# Varying a minibinder against a PadR-domain protein

The target is a bacterial protein, the transcription regulator PadR N-terminal domain-containing protein.

Target sequence: MNNDDLISSLVQELRRGTLIMVVLSQLKNEEYGYSLINKLKENGITIESNTLYPLLRRLENQGLLKSEWKTNEEKPRKYYLITKDGLKVLEKSKEHWREYSNAINKILEK

Starting minibinder: MKFEVSISQEGKANSPIVEEEMEKLKEYILNNDLNLEEAKKKAEEAAKRILERAKELPYLDIEVFEKGNKLFLAILYSDKKGKMAEQSIKMKLQ

Predicted starting complex, target first:
């Protein structure tokens, strides 16, 4: 295993700890899966569809997201939107993240 | 009754099972004299067969729904290579 593989593995571990908060934050307005993948990629976060879609399903089962198949004259797409409970979880998570990240930054700067 | 049937596909995932079941449904709807309720039942049977036959796909989400004189079977799935596809069949009553 070379250093690039080790760095990639470390980055994925860091991402898993924050992924739920990131995904919820992008669903304050409804989005479908491909648009969400692209939005995350534009912000430097690459996620595979086989990781994202099971996560979206889990978050919906937990009541943090809801989904709906919507259609126009062309084709249906499945849209996801954060729920009221999801918003509460997101805001509390952001508060904890602020405290945690501040602590981590102090450690890393020492 | 007569339906106009079209299949839409987006993405690079590939499943022979999904393709087979979608084509079978299309041919059945086009070659039989069905009303809307009968066509919906056939679409639901196809969706059930896809769920049973394609259970090894890492992700599969499928729904049959009705809007006006149209029926849709909509599928969102990933293949074993991690690629994604969105497929649907639209069955519009003439």
């Amino acid at each position: 295993m070379n250093n690039d593989d080790l760095i990639s593995s470390l980055v994925q571990e860091l991402r898993r700890g924050t992924l739920i908060m990131v995904v919820l934050s992008q669903l304050k307005n409804e989005e479908y899966g491909y648009s969400l993948i692209n939005k995350l990629k534009e912000n430097g976060i690459t996620i595979e569809s086989n990781t994202l879609y099971p996560l979206l399903r889990r978050l919906e089962n937990q009541g943090l997201l809801k989904s709906e198949w919507k259609t126009n004259e062309e084709k249906p797409r499945k849209y996801y939107l954060i729920t009221k409970d999801g918003l509460k979880v997101l805001e509390k998570s952001k508060e904890h993240w602020r405290e945690y990240s501040n602590a981590i930054n102090k450690i890393l700067e020492k | 009754m007569k339906f106009e049937v079209s299949i839409s596909q987006e993405g690079k995932a590939n499943s022979p099972i999904v393709e087979e079941e979608m084509e079978k449904l299309k041919e059945y709807i086009l070659n039989n004299d069905l009303n809307l309720e009968e066509a919906k039942k056939k679409a639901e049977e196809a969706a059930k067969r896809i769920l049973e036959r394609a259970k090894e796909l890492p992700y599969l989400d499928i729904e049959v729904f009705e809007k006006g004189n149209k029926l849709f079977l909509a599928i969102l799935y990933s293949d074993k290579k991690g690629k994604m596809a969105e497929q649907s069949i639209k069955m519009k009553l003439q």

All structures and binding effects here are computed rather than measured, so they may be mistaken.

## Trial 1: S78→V

Binder S78, on strand 3, only grazes the target's S49 and N50. In this binder, S78→V is predicted to boost binding, and it becomes the running best.

Valine settles against both residues and reaches target Y53, while binder E86 gains a hydrogen bond to the backbone of target K78. A small, nonpolar branch probably fills space that serine leaves open beside this helix.

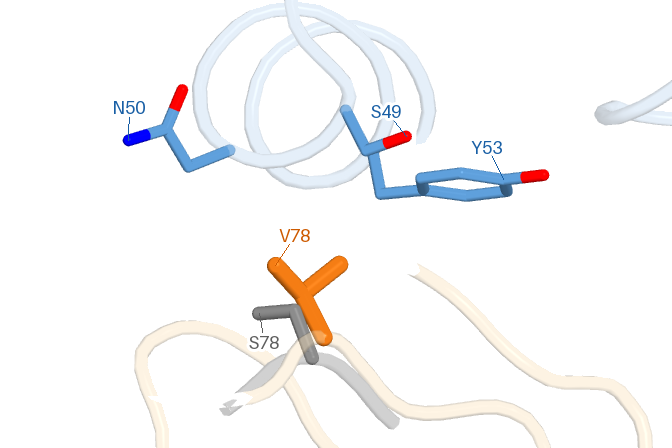
S78→V beside target S49, N50 and Y53, with the old side chain gray, the new one orange and target residues blue. Throughout, dashed lines are the polar contacts of just the one model drawn; a bond that most other predictions lack is treated as absent in the text.

## Trial 2: L60→Q

On strand 2, binder L60 makes a backbone hydrogen bond to target R57. The L60→Q variant is expected to bind about equally well, so leucine stays.

Glutamine keeps the same bond. Because the contact uses the main chain, this side-chain swap probably matters little.

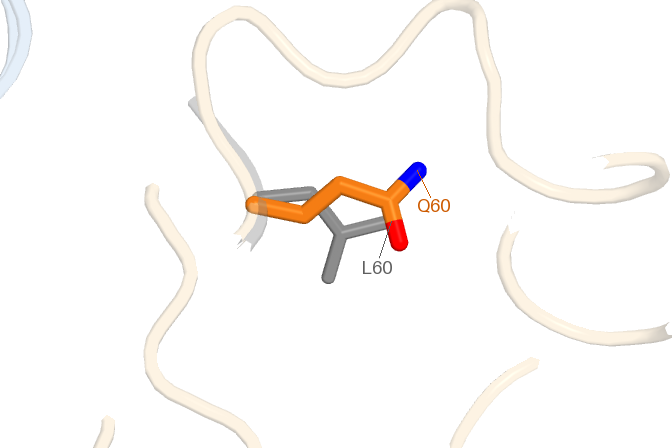
L60→Q, with no target residue near enough to draw.

## Trial 3: V78→Y

Binder V78 rests against target S49, N50 and Y53. The V78→Y variant is predicted to lose a great deal of affinity, and valine remains.

Tyrosine trades those neighbors for target P54. Binder Y59 loses its own contact with P54, and binder L60 loses its bond to target R57. The ring seems too large for a space that suits valine, disturbing the neighboring strand.

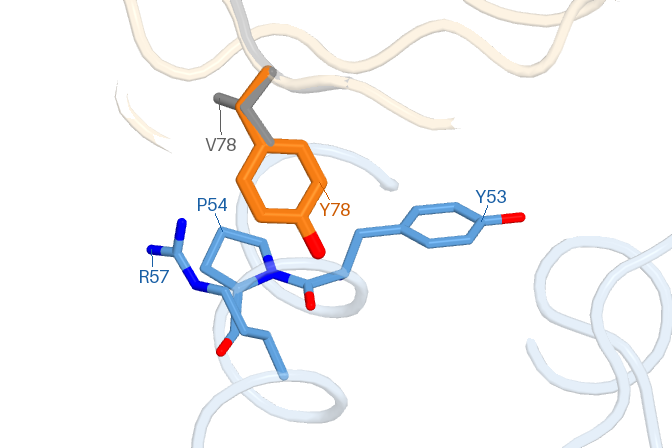
V78→Y near target Y53, P54 and R57, with the old binder laid onto the new pose.

## Trial 4: E10→W and F72→K

Binder E10, on strand 1, forms salt bridges with target K75 and R77, while binder F72, on strand 3, lies against target T71 and P76. Together, E10→W and F72→K reduce predicted binding, and neither is kept.

Tryptophan gives up the salt bridges to lean on target Y34. Lysine replaces the aromatic packing with a hydrogen bond to T71's backbone, and binder F65 also leaves P76. Uncovering the proline may be costly, but either mutation could be responsible.

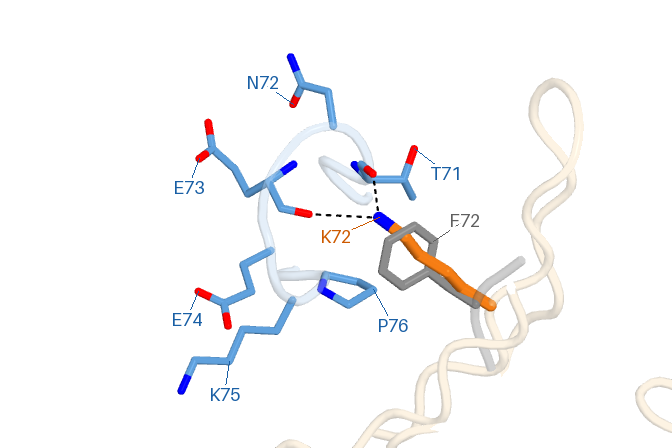
F72→K alongside the target stretch from T71 to P76.

## Trial 5: L76→W

Binder L76, on strand 3, sits among target Y53, W69 and K78. The L76→W variant is modelled to bind far worse and is dropped.

Tryptophan keeps those neighbors and adds target Y32, G33 and Y80. However, binder Y59 loses target P54, and binder E86 loses its packing against target R77 and its bond to K78's backbone. The bulky ring probably wedges the surfaces out of their fit, despite touching more of the target.

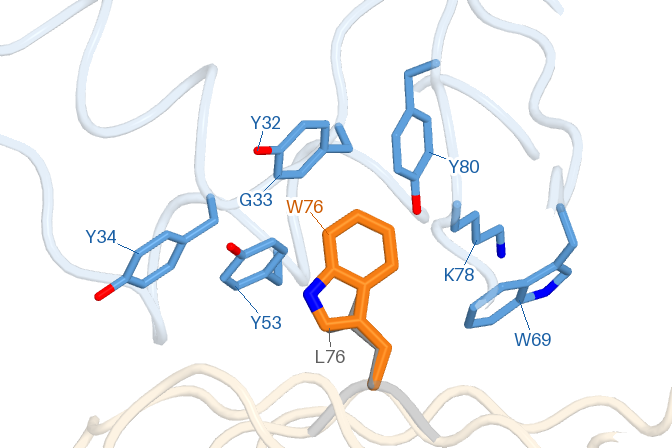
L76→W among target Y32, G33, Y34, Y53, W69, K78 and Y80.

## Trial 6: Y59→W and L60→D

On strand 2, binder Y59 lies across target Y53, P54 and R57, next to binder L60's backbone bond to R57. The variant with Y59→W and L60→D is expected to lose affinity, so the running best stands.

Aspartate preserves the backbone bond, but tryptophan touches only R57. The larger ring may fit this helix poorly, although the added negative charge could also contribute.

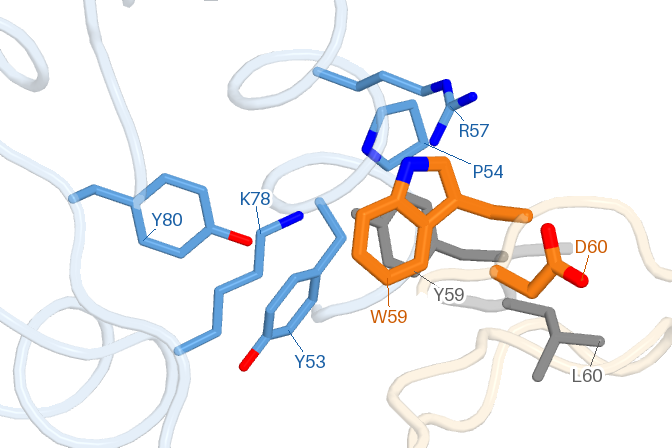
Y59→W and L60→D with target Y53, P54, R57, K78 and Y80.

## Trial 7: E10→H

Binder E10, the salt-bridge partner of target K75 and R77, now changes alone. In this binder, E10→H leaves predicted binding about the same and is not adopted.

Histidine loses the salt bridges and rests against target Y34, so those charge pairs appear replaceable. This casts some suspicion on F72→K in trial 4, though histidine is an imperfect stand-in for tryptophan.

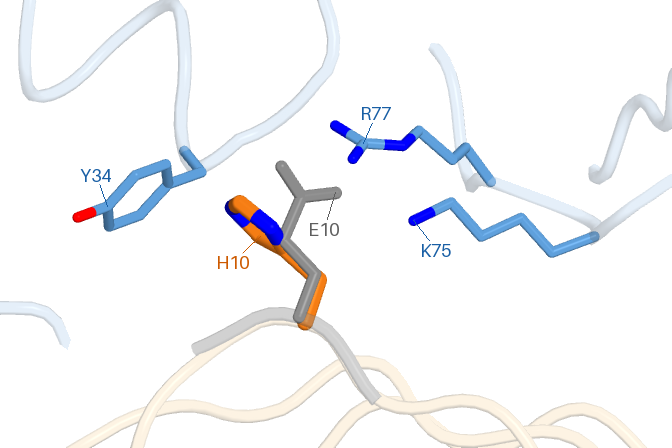
E10→H near target Y34, K75 and R77.

## Trial 8: F65→L and M84→G

Binder F65, on strand 2, touches target W69 and P76, and binder M84, on strand 4, touches target Y34, S49 and Y53. The variant with F65→L and M84→G is predicted to bind better and becomes the running best.

Leucine holds the same neighbors with less bulk. Glycine gives up methionine's packing and makes a backbone hydrogen bond to Y34. Binder E10, K70 and F72 gain contact with target Y34, E73 and E74 respectively, though E10 and binder E86 lose some other contacts. Smaller residues may let the sheet settle more comfortably, but neither mutation can be credited alone.

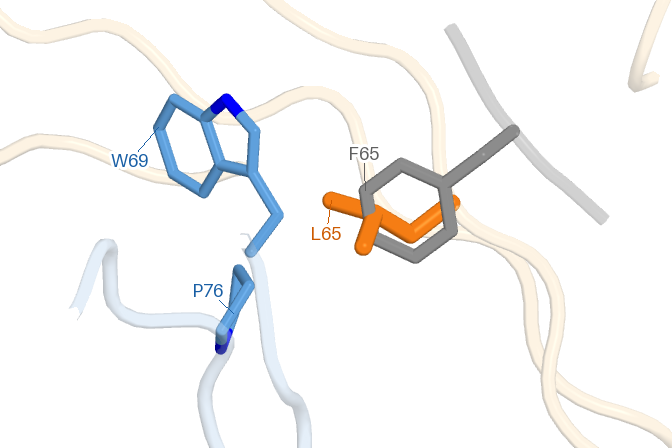
F65→L beside target W69 and P76.

## Trial 9: A85→T

Binder A85, on strand 4, makes only glancing contact with target Y34. The A85→T variant is computed to lose affinity, so alanine stays.

Threonine touches Y34 just as lightly, and binder D61 gains contact with target W69. These contacts do not explain the loss.

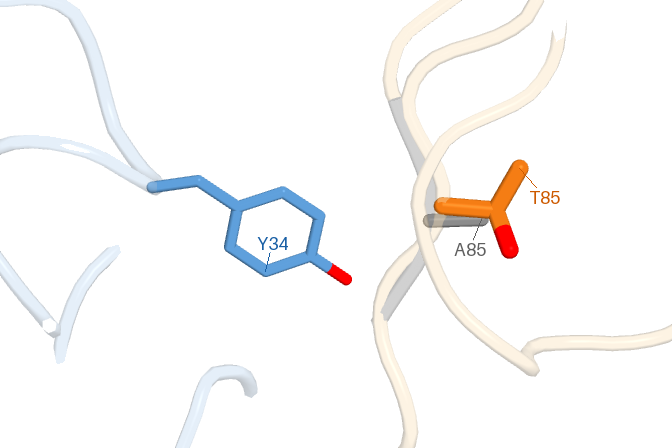
A85→T near target Y34.

## Trial 10: L76→I

In the running best, binder L76 contacts target W69 and K78. Here, L76→I boosts predicted binding and is carried forward.

Isoleucine keeps both neighbors and reaches target Y53, which leucine touches in earlier designs. It is the same size as leucine but branches nearer the backbone, a shape that strands favor. Alongside the tryptophan result, this suggests that the site rewards a close fit at moderate size.

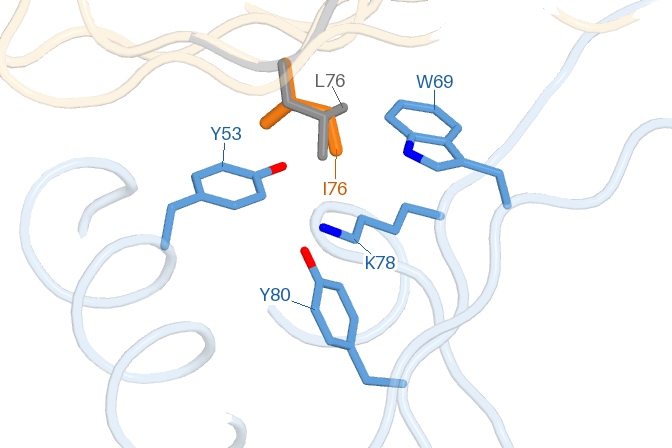
L76→I among target Y53, W69, K78 and Y80.

## Trial 11: Y59→Q and D61→F

Binder Y59 covers target Y53, P54 and R57, and its strand 2 neighbor D61 forms a salt bridge with target K78. The variant with Y59→Q and D61→F is expected to bind far worse and is set aside.

Glutamine retains tyrosine's neighbors and adds a hydrogen bond to R57. Phenylalanine lies against R57 and K78 but cannot form the salt bridge. The cost could come from the lost charge pair, the lost tyrosine ring, or both.

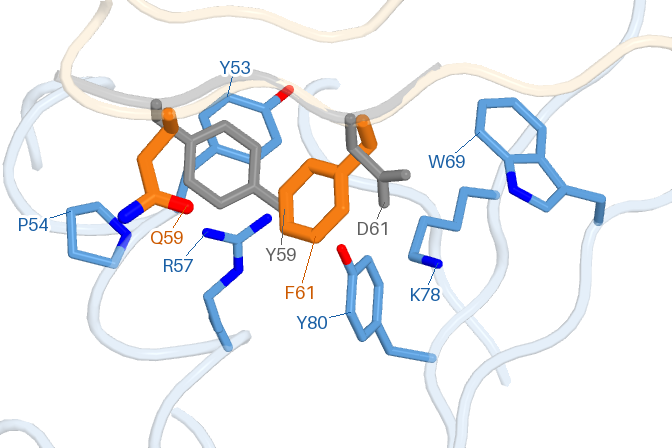
Y59→Q and D61→F with target Y53, P54, R57, W69, K78 and Y80.

## Trial 12: K90→N

Binder K90, on strand 4, lies against target E74 and forms a salt bridge with it. The K90→N variant is predicted to roughly keep the affinity of the running best, which is unchanged.

Asparagine hydrogen bonds to E74's backbone and touches target K75. On this target loop, one polar contact seems able to substitute for another.

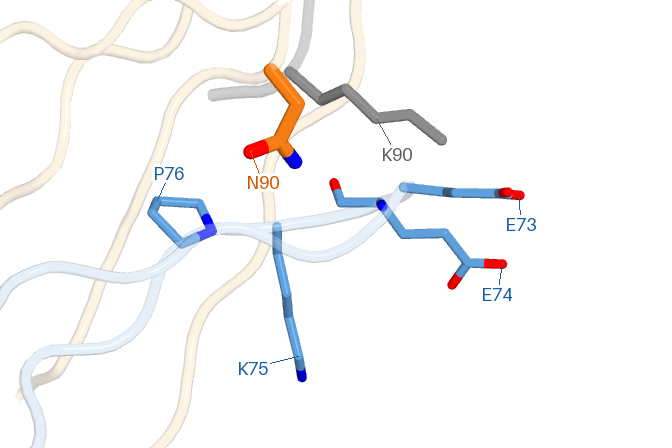
K90→N beside target E73, E74, K75 and P76.

## Trial 13: Y59→V and L65→V

Binder Y59 spans target Y53, P54 and R57, while binder L65 meets target W69, K70 and P76. In this binder, Y59→V with L65→V sharply reduces predicted binding, and both are discarded.

Binder V59 merely brushes R57, and V65 retains only W69. Binder L60's backbone bond to R57 also disappears. Valine is probably too short at one or both positions.

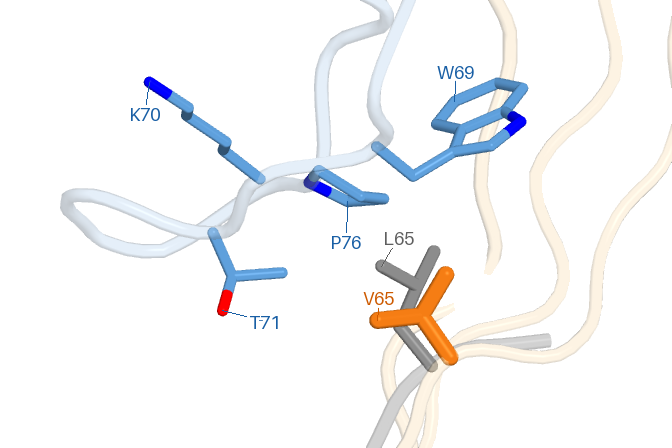
L65→V near target W69, K70, T71 and P76.

## Trial 14: G11→D and Y59→M

Binder G11, in a loop, just skims target Y34, and binder Y59 rests on target Y53, P54 and R57. The variant with G11→D and Y59→M is modelled to bind far worse, leaving the running best in place.

Aspartate touches Y34 and hydrogen bonds to it, while methionine keeps Y53 and R57 but misses P54. A flexible chain may be a poor substitute for a flat ring against proline. Replacing glycine could also strain the binder's loop.

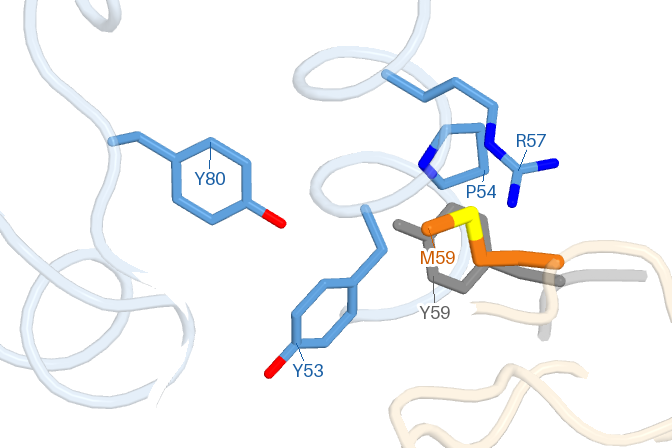
Y59→M beside target Y53, P54, R57 and Y80.

## Trial 15: E86→D

Binder E86, on strand 4, hydrogen bonds to target Y53 and the backbone of target G33 and Y34, and forms a salt bridge with target R77. The E86→D variant is expected to have about the affinity of the running best, so glutamate stays.

The shorter aspartate loses those hydrogen bonds but still touches Y34 and pairs with R77. It adds a salt bridge to target K75, which also gains a hydrogen bond from binder S88. The gains probably offset the losses.

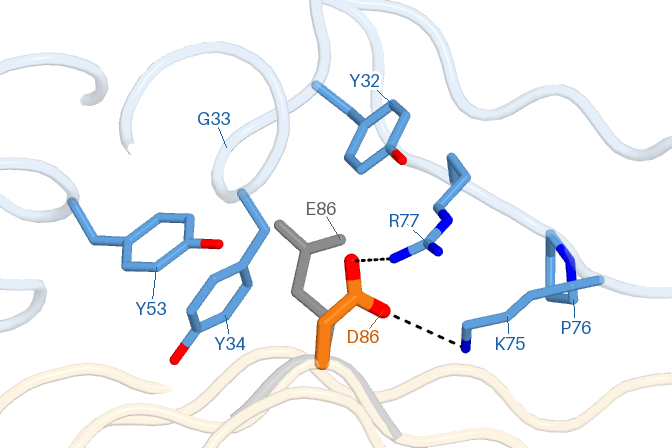
E86→D with target G33, Y34, Y53, K75 and R77 among its surroundings.

## Trial 16: K67→F and E86→D

Binder K67, on strand 2, touches target T71 and hydrogen bonds to its backbone, while binder E86 engages target G33, Y34, Y53 and R77. Combining K67→F and E86→D does not appreciably alter predicted binding, and neither is kept.

Phenylalanine lies along target T71, N72 and E73 without the hydrogen bond, and aspartate again pairs with target K75 and R77. Since E86→D alone changes little, K67→F also looks like an even trade.

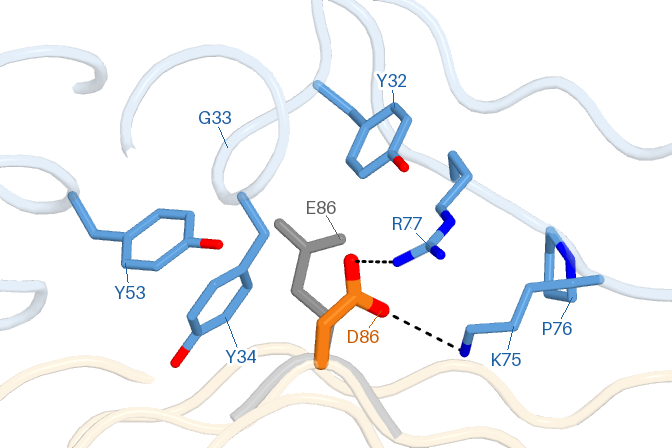
E86→D in the double variant, near target G33, Y34, Y53, K75 and R77.

## Trial 17: K67→E

Binder K67, bonded to the backbone of target T71, now has its charge reversed. The K67→E variant is predicted to bind about equally well, so lysine remains.

Glutamate also hydrogen bonds to T71. With positive, negative and aromatic residues faring similarly, this position appears permissive.

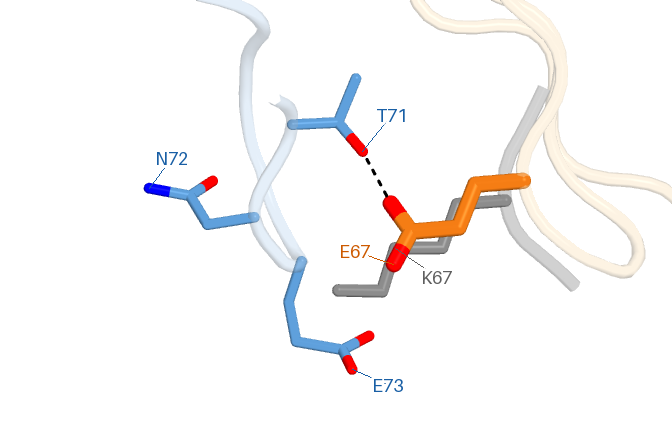
K67→E beside target T71, N72 and E73.

## What this target wants from a binder

The overall best is the design from trial 10, carrying S78→V, F65→L, M84→G and L76→I. It is predicted to bind far better than the start.

Its sequence: MKFEVSISQEGKANSPIVEEEMEKLKEYILNNDLNLEEAKKKAEEAAKRILERAKELPYLDIEVLEKGNKLFLAIIYVDKKGKGAEQSIKMKLQ

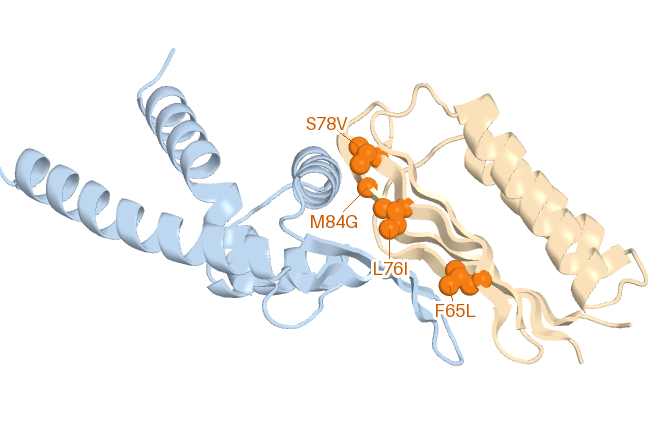
The final complex, with the target pale blue, the binder pale orange and side chains that differ from the start as orange spheres.

The predictions favor a sheet with compact, nonpolar side chains at its center: binder V78 against target S49 and N50, and binder I76 against target Y53, W69 and K78. Binder L65 and G84 are favored as a pair, with leucine against target W69 and P76 and the glycine backbone bonded to target Y34.

Around that center, the predictions favor keeping binder Y59's ring across target Y53, P54 and R57, the acidic binder D61 opposite target K78, and the aromatic binder F72 beside target P76. These preferences are less certain, because each position changes only alongside another. Every variant lacking Y59 does fare worse, however.

Binder positions 10, 60, 67, 86 and 90 tolerate at least some substitution in the models, with contacts either preserved or exchanged for others. The predictions argue against threonine in place of binder A85, and strongly against large aromatic rings at binder positions 76 and 78.